# Nanobody design against citrate lyase acyl carrier protein

The target is the citrate lyase acyl carrier protein from Synergistales.

Target sequence: MIQKRRGQAGSLESCDALVIVELSDDEKGLLLDLDSPSLLSYEEDMKNAVIDTLSSLGVADALVKVQDRGSLDCTLRARVETAVRRALSTQKNGEMR

Starting nanobody, numbered sequentially along the chain: QVQLVESGGGLVQAGGSLRLSCGASGTPVSYLKMGWYRQASGKQRELVASIIGYDYTTYADSVKGRFTISRDNAKNTVYLQMNSLKPEDTAVYYCKAARLLHGRRVPYWGQGTQVTVSS

Predicted structure:
């Protein structure tokens, strides 16, 4: 059975990124959908920001969508972390049994 | 490089309890998605439970309410508490970990521990 939990952080404002994280049990690793005006110059840096943040939180399986509007590296990392933590907290809080 | 060692399996009567342990080495368990799988004779290996962080847990429907996965970061160990055991829980139980390394999912498996539930 595949269970998906979702968290979101950030915005579509200038210098920000909207990040959506769906945690899954399908063992397919990271599926990253990255939309940014910065891709031609910074794609690897942006991918590494996402990957490093997921790894530090023990996440191995997730769908991550990033709609970037010129975020700094530190902003992107913060949005990914917040989205992941919200997805994880929904599991704990959502167990209103 | 990551090594997983299971312990705690054995023979138990129906209705009884066991706690399985999975000790990890090579990386902190906080960097790992941890889980327990089981394989009964002649059957496919199936997910029993998984954990991310302290309390993001997932369980197979057949074990919900009876099994609890937990993690102890100080001991670098993940546990599976199995209560109200049934003969159908008889299987080899495997600890599994996964992490992202450079964007790639890397799995690790333990060697397994037998759990036998007698009626």
């Amino acid at each position: 059975m595949i269970q998906k939990r979702r968290g979101q952080a950030g915005s579509l404002e200038s210098c920000d990124a909207l990040v959506i994280v769906e945690l899954s049990d399908d063992e397919k690793g990271l599926l990253l959908d990255l939309d940014s005006p910065s891709l031609l110059s910074y794609e690897e840096d942006m991918k590494n920001a996402v990957i490093d943040t997921l790894s530090s939180l023990g996440v191995a399986d997730a769908l991550v969508k990033v709609q970037d509007r010129g975020s700094l590296d530190c902003t992107l990392r913060a949005r990914v972390e917040t989205a992941v933590r919200r997805a994880l907290s929904t599991q704990k809080n959502g167990e209103m049994r | 490089q990551v090594q997983l060692v299971e312990s705690g399996g054995g023979l138990v009567q129906a209705g009884g309890s066991l706690r399985l342990s999975c000790g990890a080495s090579g990386t902190p368990v906080s960097y790992l998605k941890m889980g327990w799988y089981r394989q009964a004779s002649g059957k496919q290996r199936e997910l029993v439970a998984s954990i991310i962080g302290y309390d993001y847990t997932t369980y197979a429907d057949s074990v919900k309410g009876r099994f609890t996965i937990s993690r102890d970061n100080a001991k670098n160990t993940v546990y599976l508490q199995m209560n109200s055991l049934k003969p159908e829980d008889t299987a080899v139980y495997y600890c599994k970990a996964a992490r992202l390394l450079h964007g790639r999912r890397v799995p690790y498996w333990g060697q397994g521990t037998q759990v036998t539930v007698s009626s």

All structures and outcomes here were computed rather than measured, and real binding may differ.

## Y56F/R99K

The first candidate changed Y56 in CDR2, which lay against target R5, L23, L88 and Q91, and R99 in CDR3, which only grazed the target. Predicted affinity fell relative to the starting design, which remained the reference. F56 kept only target R5 and L88, the binder shifted, and its D55 lost a salt bridge to target K92. With K99 still peripheral, the missing hydroxyl was the likelier cause.

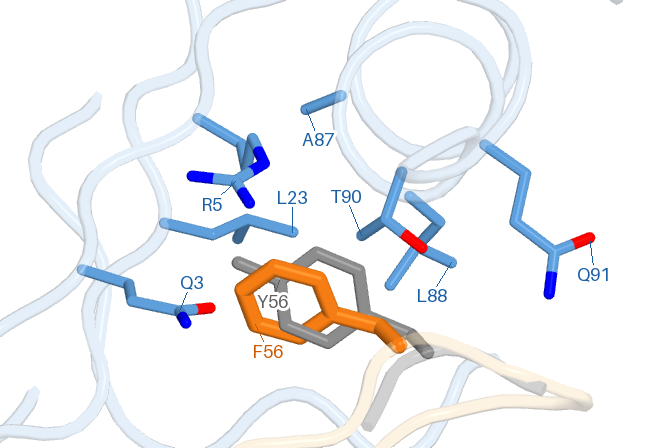
Y56F near target R5, L23, L88 and Q91, with the old side chain gray, the new one orange and target residues blue. Only one of the repeated predictions is pictured each time, with dashes for its possible hydrogen bonds; some don't hold up in repeat predictions, and the text doesn't count them.

## T57S

Binder T57, in CDR2, hydrogen-bonded through its backbone to target Q91. With serine there, predicted affinity was essentially unchanged, and the reference stayed. That bond and the binder's D55 salt bridge both disappeared, suggesting that neither contributed much.

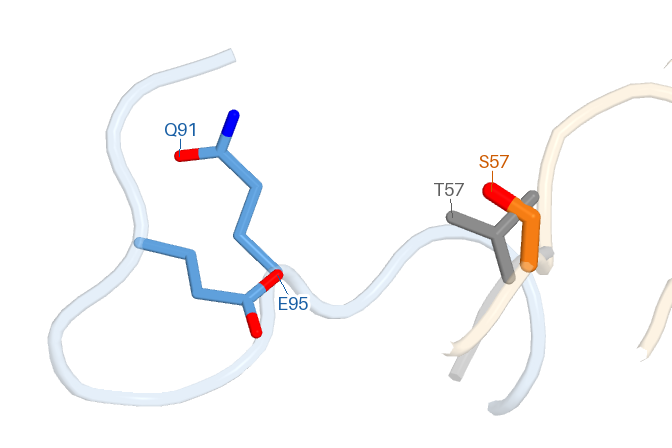
T57S beside target Q91 and E95.

## K33F/D55Y

K33 in CDR1 formed salt bridges with target D25 and D61, bonded to the S24 backbone and rested on A60. Binder D55 paired with target K92. Replacing both with aromatics was predicted to weaken binding greatly. No reliable binding mode emerged, plausibly because phenylalanine could not compensate the two target carboxylates.

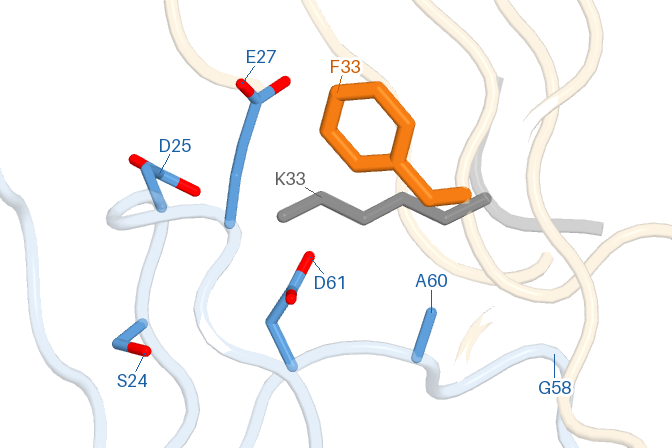
K33F overlaid on the reference pose, near target S24, D25 and D61.

## T57V/T58K

This candidate changed binder T57 again, along with T58, which hydrogen-bonded to target D25. Predicted affinity held about level, and neither change was kept. V57 made no lasting contact, while K58 still touched target D25 and bonded to Q3, apparently an even trade.

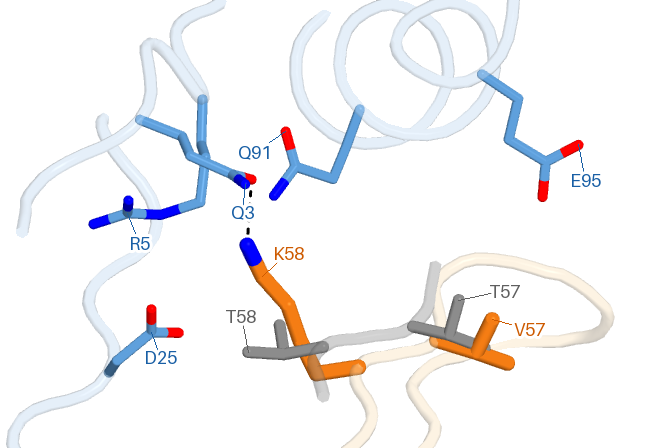
T57V/T58K with target Q3, D25 and Q91.

## R105V

R105 in CDR3 lay across target E27, G29 and D61, forming salt bridges with both acids. The valine variant was expected to be a weaker binder. It touched only target E27, and a short nonpolar side chain probably offered too little to this acidic patch.

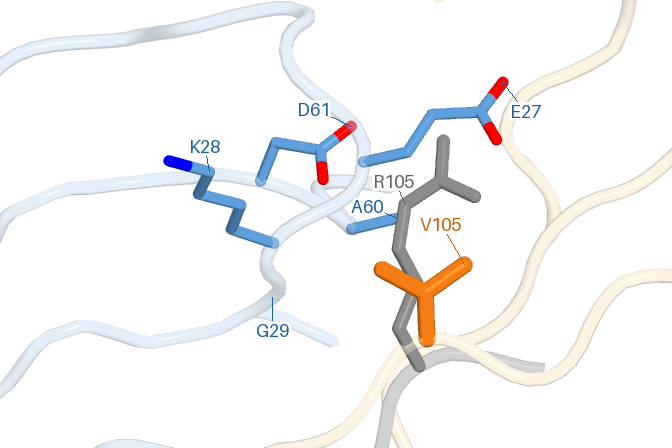
R105V near target E27, G29 and D61.

## K33M

Here binder K33, the partner of target D25 and D61, alone became methionine. Predicted affinity fell steeply, and the complex could not be modelled with confidence. Methionine has much of lysine's reach but no charge, which pointed to the ammonium group as the important feature.

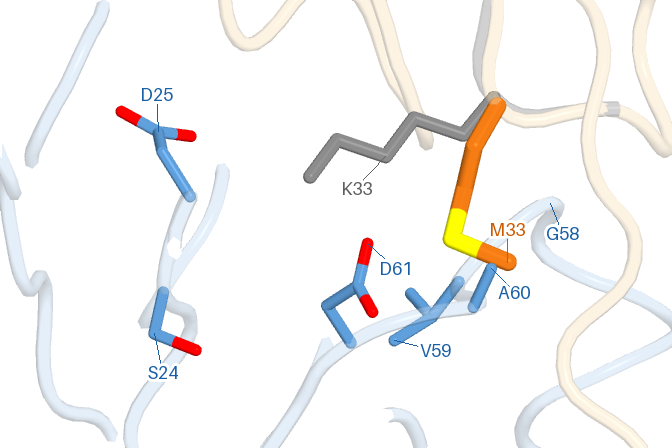
K33M placed in the reference pose, beside target D25 and D61.

## K33D/I52L/R105G

Binder K33 and R105, both paired with target acids, changed together with I52, a CDR2 residue resting on target L88. The combination was predicted to weaken binding severely and gave no dependable pose. Removing two positive charges and facing the acids with aspartate probably sufficed, leaving leucine's effect unknown.

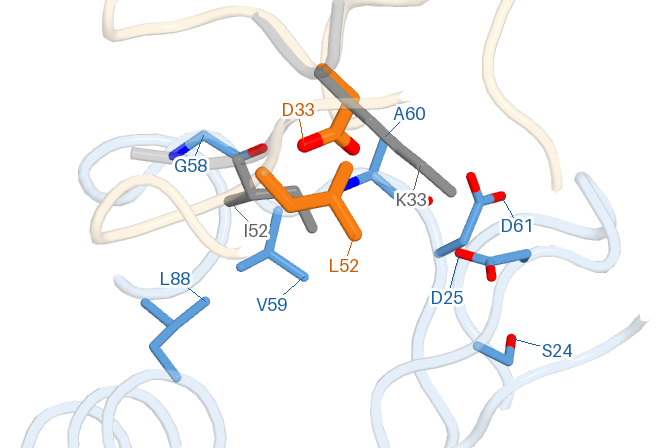
K33D/I52L overlaid on the reference pose, with target D25, D61 and L88.

## S30D/L100F/G103S

L100 in CDR3 nestled against target L30, L54 and A60, whereas binder S30 and G103 only brushed the surface. This candidate was expected to be a much weaker binder, and its placement was uncertain. Phenylalanine may have overfilled the leucine's site, though either other change could have contributed.

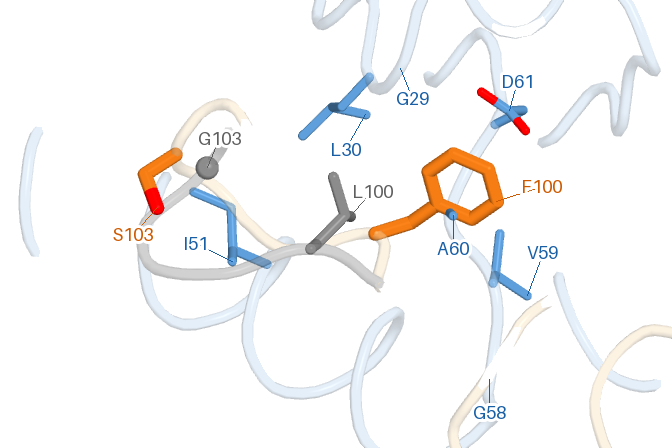
L100F/G103S in the reference pose, near target L30, I51 and A60.

## Y31H/G53A/Y54F

Y31 in CDR1 skimmed target S55 and G58, while G53 and Y54 in CDR2 had no persistent contacts. Predicted affinity rose, and this candidate became the reference. The binder settled differently, giving up its D55 salt bridge. H31 met target S56, A53 packed against L57 and bonded to its backbone, and F54 lay on L57, V84 and R85. New hydrophobic burial on the target's helices likely helped, although no single change could be credited.

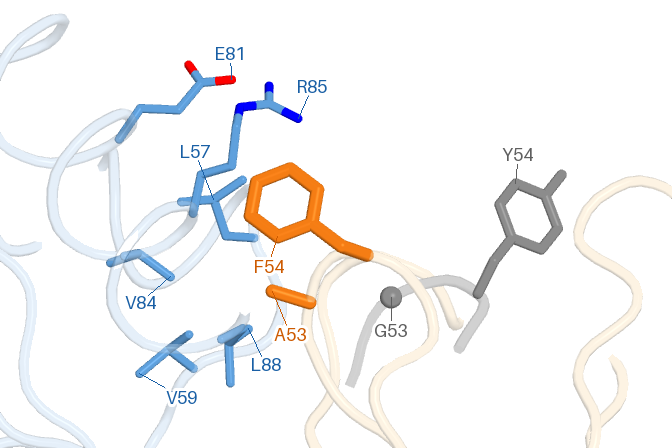
G53A/Y54F near target L57, V84 and R85, with the old binder laid onto the new pose.

## Y56E/R99Q

In the new reference, binder Y56 hydrogen-bonded to target R5 and packed against R5 and L88, while R99 remained marginal. This pair of changes lowered predicted affinity. E56 kept target L88 and gained a salt bridge to K92 but lost R5, and binder L100 lost a backbone bond to target S55. The ion pair seemed a poor substitute for tyrosine's ring and hydroxyl.

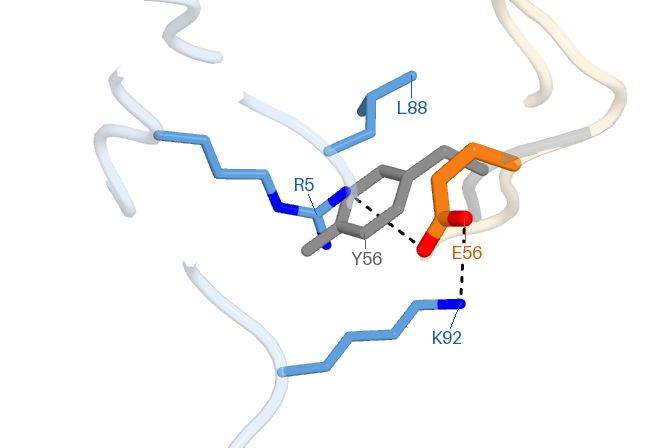
Y56E with target R5, L88 and K92.

## I52Y

Binder I52, which touched only target L88, became tyrosine. The change was predicted to strengthen binding and was carried forward. Y52 kept target L88, reached I2 and D25, and hydrogen-bonded to D25, which also regained its salt bridge with binder K33. A larger ring with a polar tip apparently suited this mixed surface, outweighing losses that included the binder's A53 backbone bond and the R105 salt bridge to target E27.

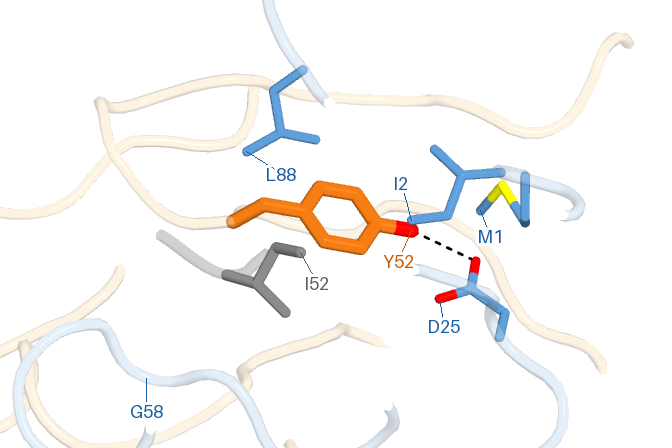
I52Y among target I2, D25 and L88.

## Y59F/G103L

Binder Y59 in CDR2 lightly touched target M1, and G103 lay at the edge of target L30 and I51. Predicted affinity dropped sharply, with no trustworthy pose. Such faint contacts did not explain the loss, though leucine may have disturbed a CDR3 turn that needed glycine.

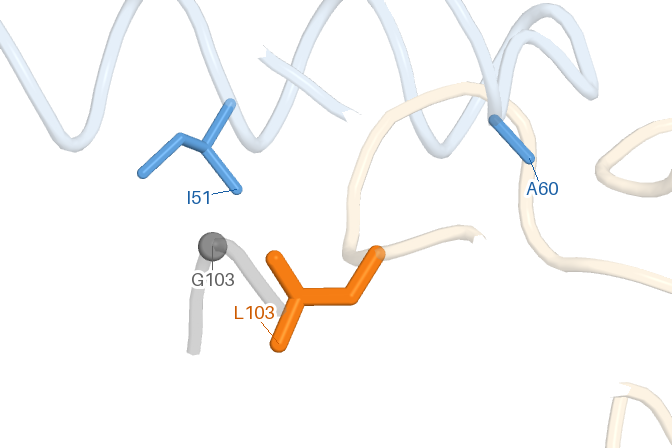
G103L overlaid on the reference pose, near target I51 and A60.

## Y52R/A98Y

Binder Y52 spanned target I2, D25 and L88, and A98 in CDR3 just reached target A60. This candidate was expected to be a far weaker binder and had no well-defined placement. Arginine might have paired with target D25, but it lacked the ring, and tyrosine at 98 may have crowded the loop.

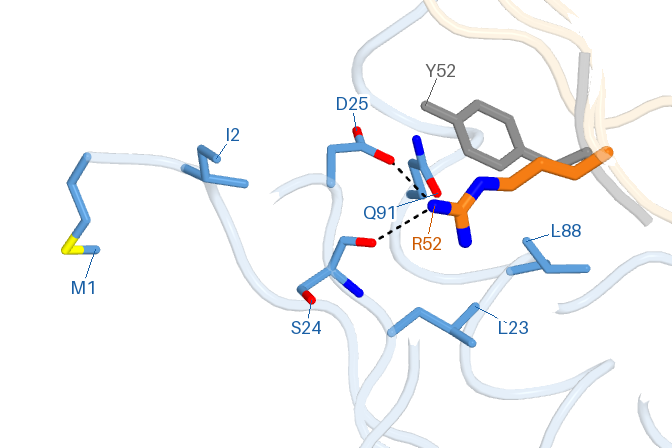
Y52R near target I2, D25 and L88.

## L100F/R105M

Binder L100 sat against target L30, L54 and A60, while R105 retained its salt bridge to target D61. Changing both was predicted to weaken binding substantially, and no convincing complex formed in the model. Excess bulk at 100 was again a suspect, as was losing a polar partner for target D61.

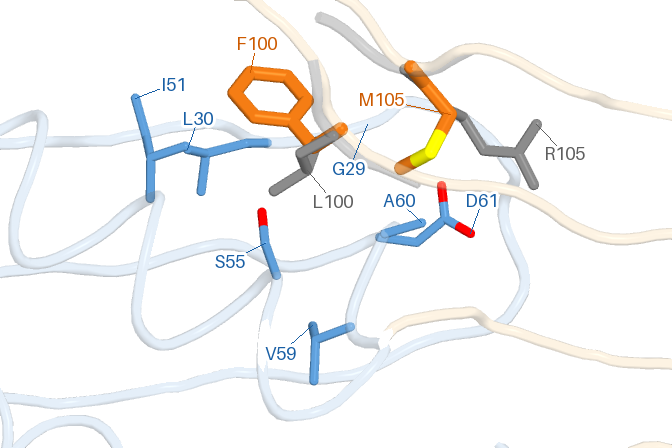
L100F/R105M in the reference pose, with target L30, A60 and D61.

## R99E/R105N

Two CDR3 arginines changed: R99, barely in reach of target A60, and R105, paired with target D61. The result was expected to be a stronger binder and became the reference. E99 stayed peripheral, while N105 touched target E27 and hydrogen-bonded to D61. Binder Y52, Y56 and T58 gained contacts with target M1 or I2, although K33 lost target A60 and D61. A neutral hydrogen-bond donor seemed adequate at 105, but the two changes' shares could not be separated.

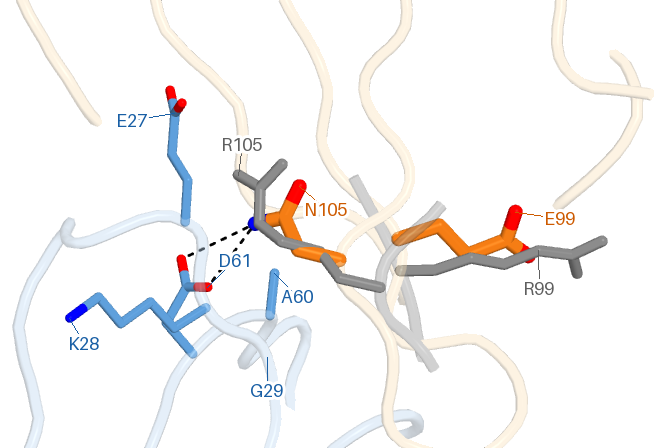
R99E/R105N near target E27, A60 and D61.

## H31Q/F54D/R104W

Binder H31 rested on target S56, F54 covered target L57, V84 and R85, and R104 in CDR3 grazed target G29. Predicted affinity fell a long way. Q31 and W104 made only glancing contact, and D54 exchanged the ring's packing for a salt bridge to target R85. Uncovering the hydrophobic patch was probably the main cost.

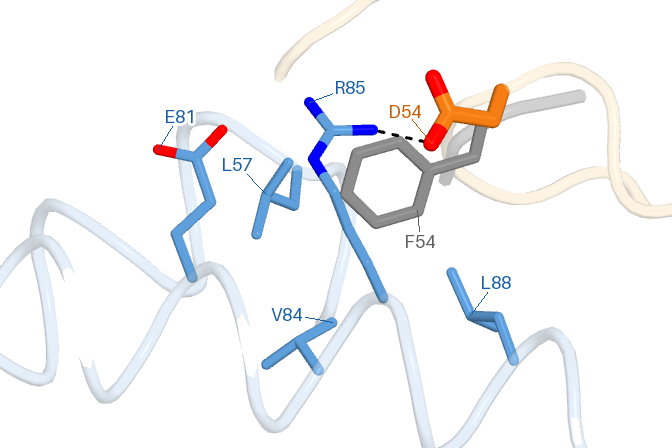
F54D with target L57, V84 and R85.

## Y56R/G103D

Binder Y56 now lay on target I2 and L88 and bonded to R5, while G103 shared a backbone hydrogen bond with target L30. These changes were predicted to weaken binding markedly, leaving the pose unresolved. Arginine may have been repelled by target R5, and aspartate may have strained the glycine's backbone geometry.

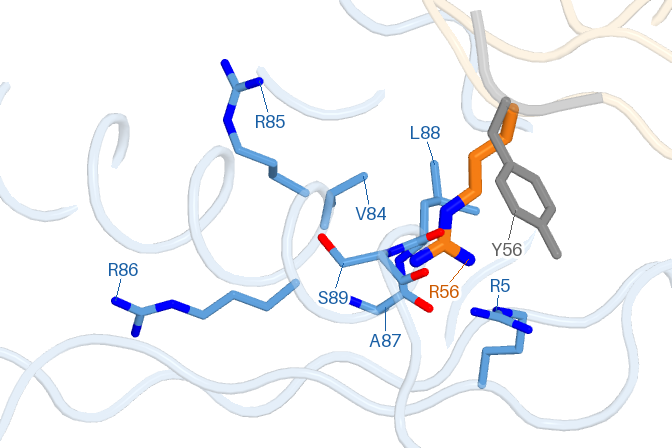
Y56R overlaid on the reference pose, near target R5 and L88.

## F54Y/L100I/N105V

Binder F54 occupied its helical patch, L100 contacted target G29, I51, L54 and A60, and N105 bonded to target D61. Despite some conservative chemistry, this candidate was expected to be a much weaker binder. Y54 bonded to target E81 but left V84, I100 packed much as leucine had, and V105 touched D61 without hydrogen-bonding. The binder shifted and its S30 and K33 lost backbone bonds to target G58, which perhaps outweighed the new packing.

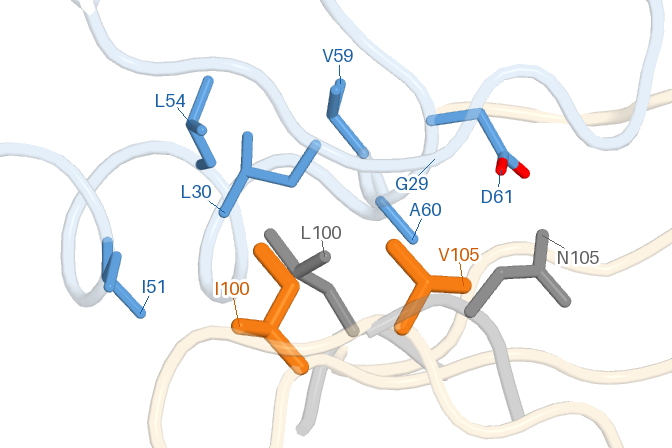
L100I/N105V among target I51, L54, A60 and D61.

## L32F/G103P

L32 in CDR1 only skirted target G58, and binder G103 bonded to the backbone of target L30. Predicted affinity fell heavily, and no credible pose was found. Proline restricts the backbone and lacks an amide hydrogen, so it may have broken that pairing, though phenylalanine could also have distorted CDR1.

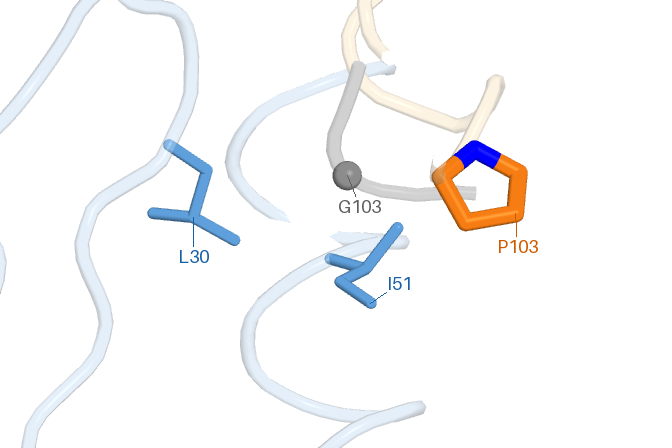
G103P beside target L30 and I51.

## What this target wants from a binder

The best design carried Y31H/I52Y/G53A/Y54F/R99E/R105N. It had a confidently modelled interface and was expected to be a far stronger binder than the starting nanobody.

Final sequence: QVQLVESGGGLVQAGGSLRLSCGASGTPVSHLKMGWYRQASGKQRELVASIYAFDYTTYADSVKGRFTISRDNAKNTVYLQMNSLKPEDTAVYYCKAAELLHGRNVPYWGQGTQVTVSS

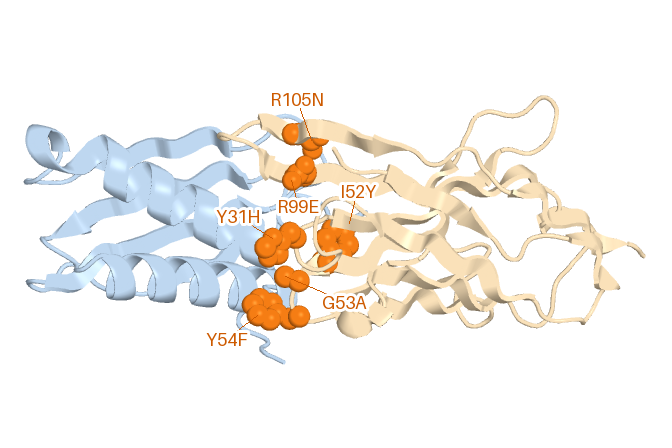
The final complex, with the target pale blue, the binder pale orange and side chains differing from the start as orange spheres.

The predictions favored a positive charge at binder 33, facing target D25, and an aromatic CDR2. Tyrosine suited 52 and 56, where rings covered target I2 and L88 and hydroxyls could reach D25 and R5. Phenylalanine at 54, beside a small alanine at 53, suited the hydrophobic patch at target L57 and V84. In CDR3, they favored leucine at 100 against target I51, L54 and A60, glycine at 103 beside L30, and a hydrogen-bond donor at 105 for D61. Binder K96 kept its salt bridge to target E27 but was never varied, while 57 and 58 tolerated the changes tried.

The predictions argued against neutralizing binder K33 or making 105 nonpolar, both supported by single changes. On the less direct evidence of combined changes, they also disfavored enlarging L100, replacing G103, and trading the binder's aromatic rings for charged side chains, even where a new salt bridge formed.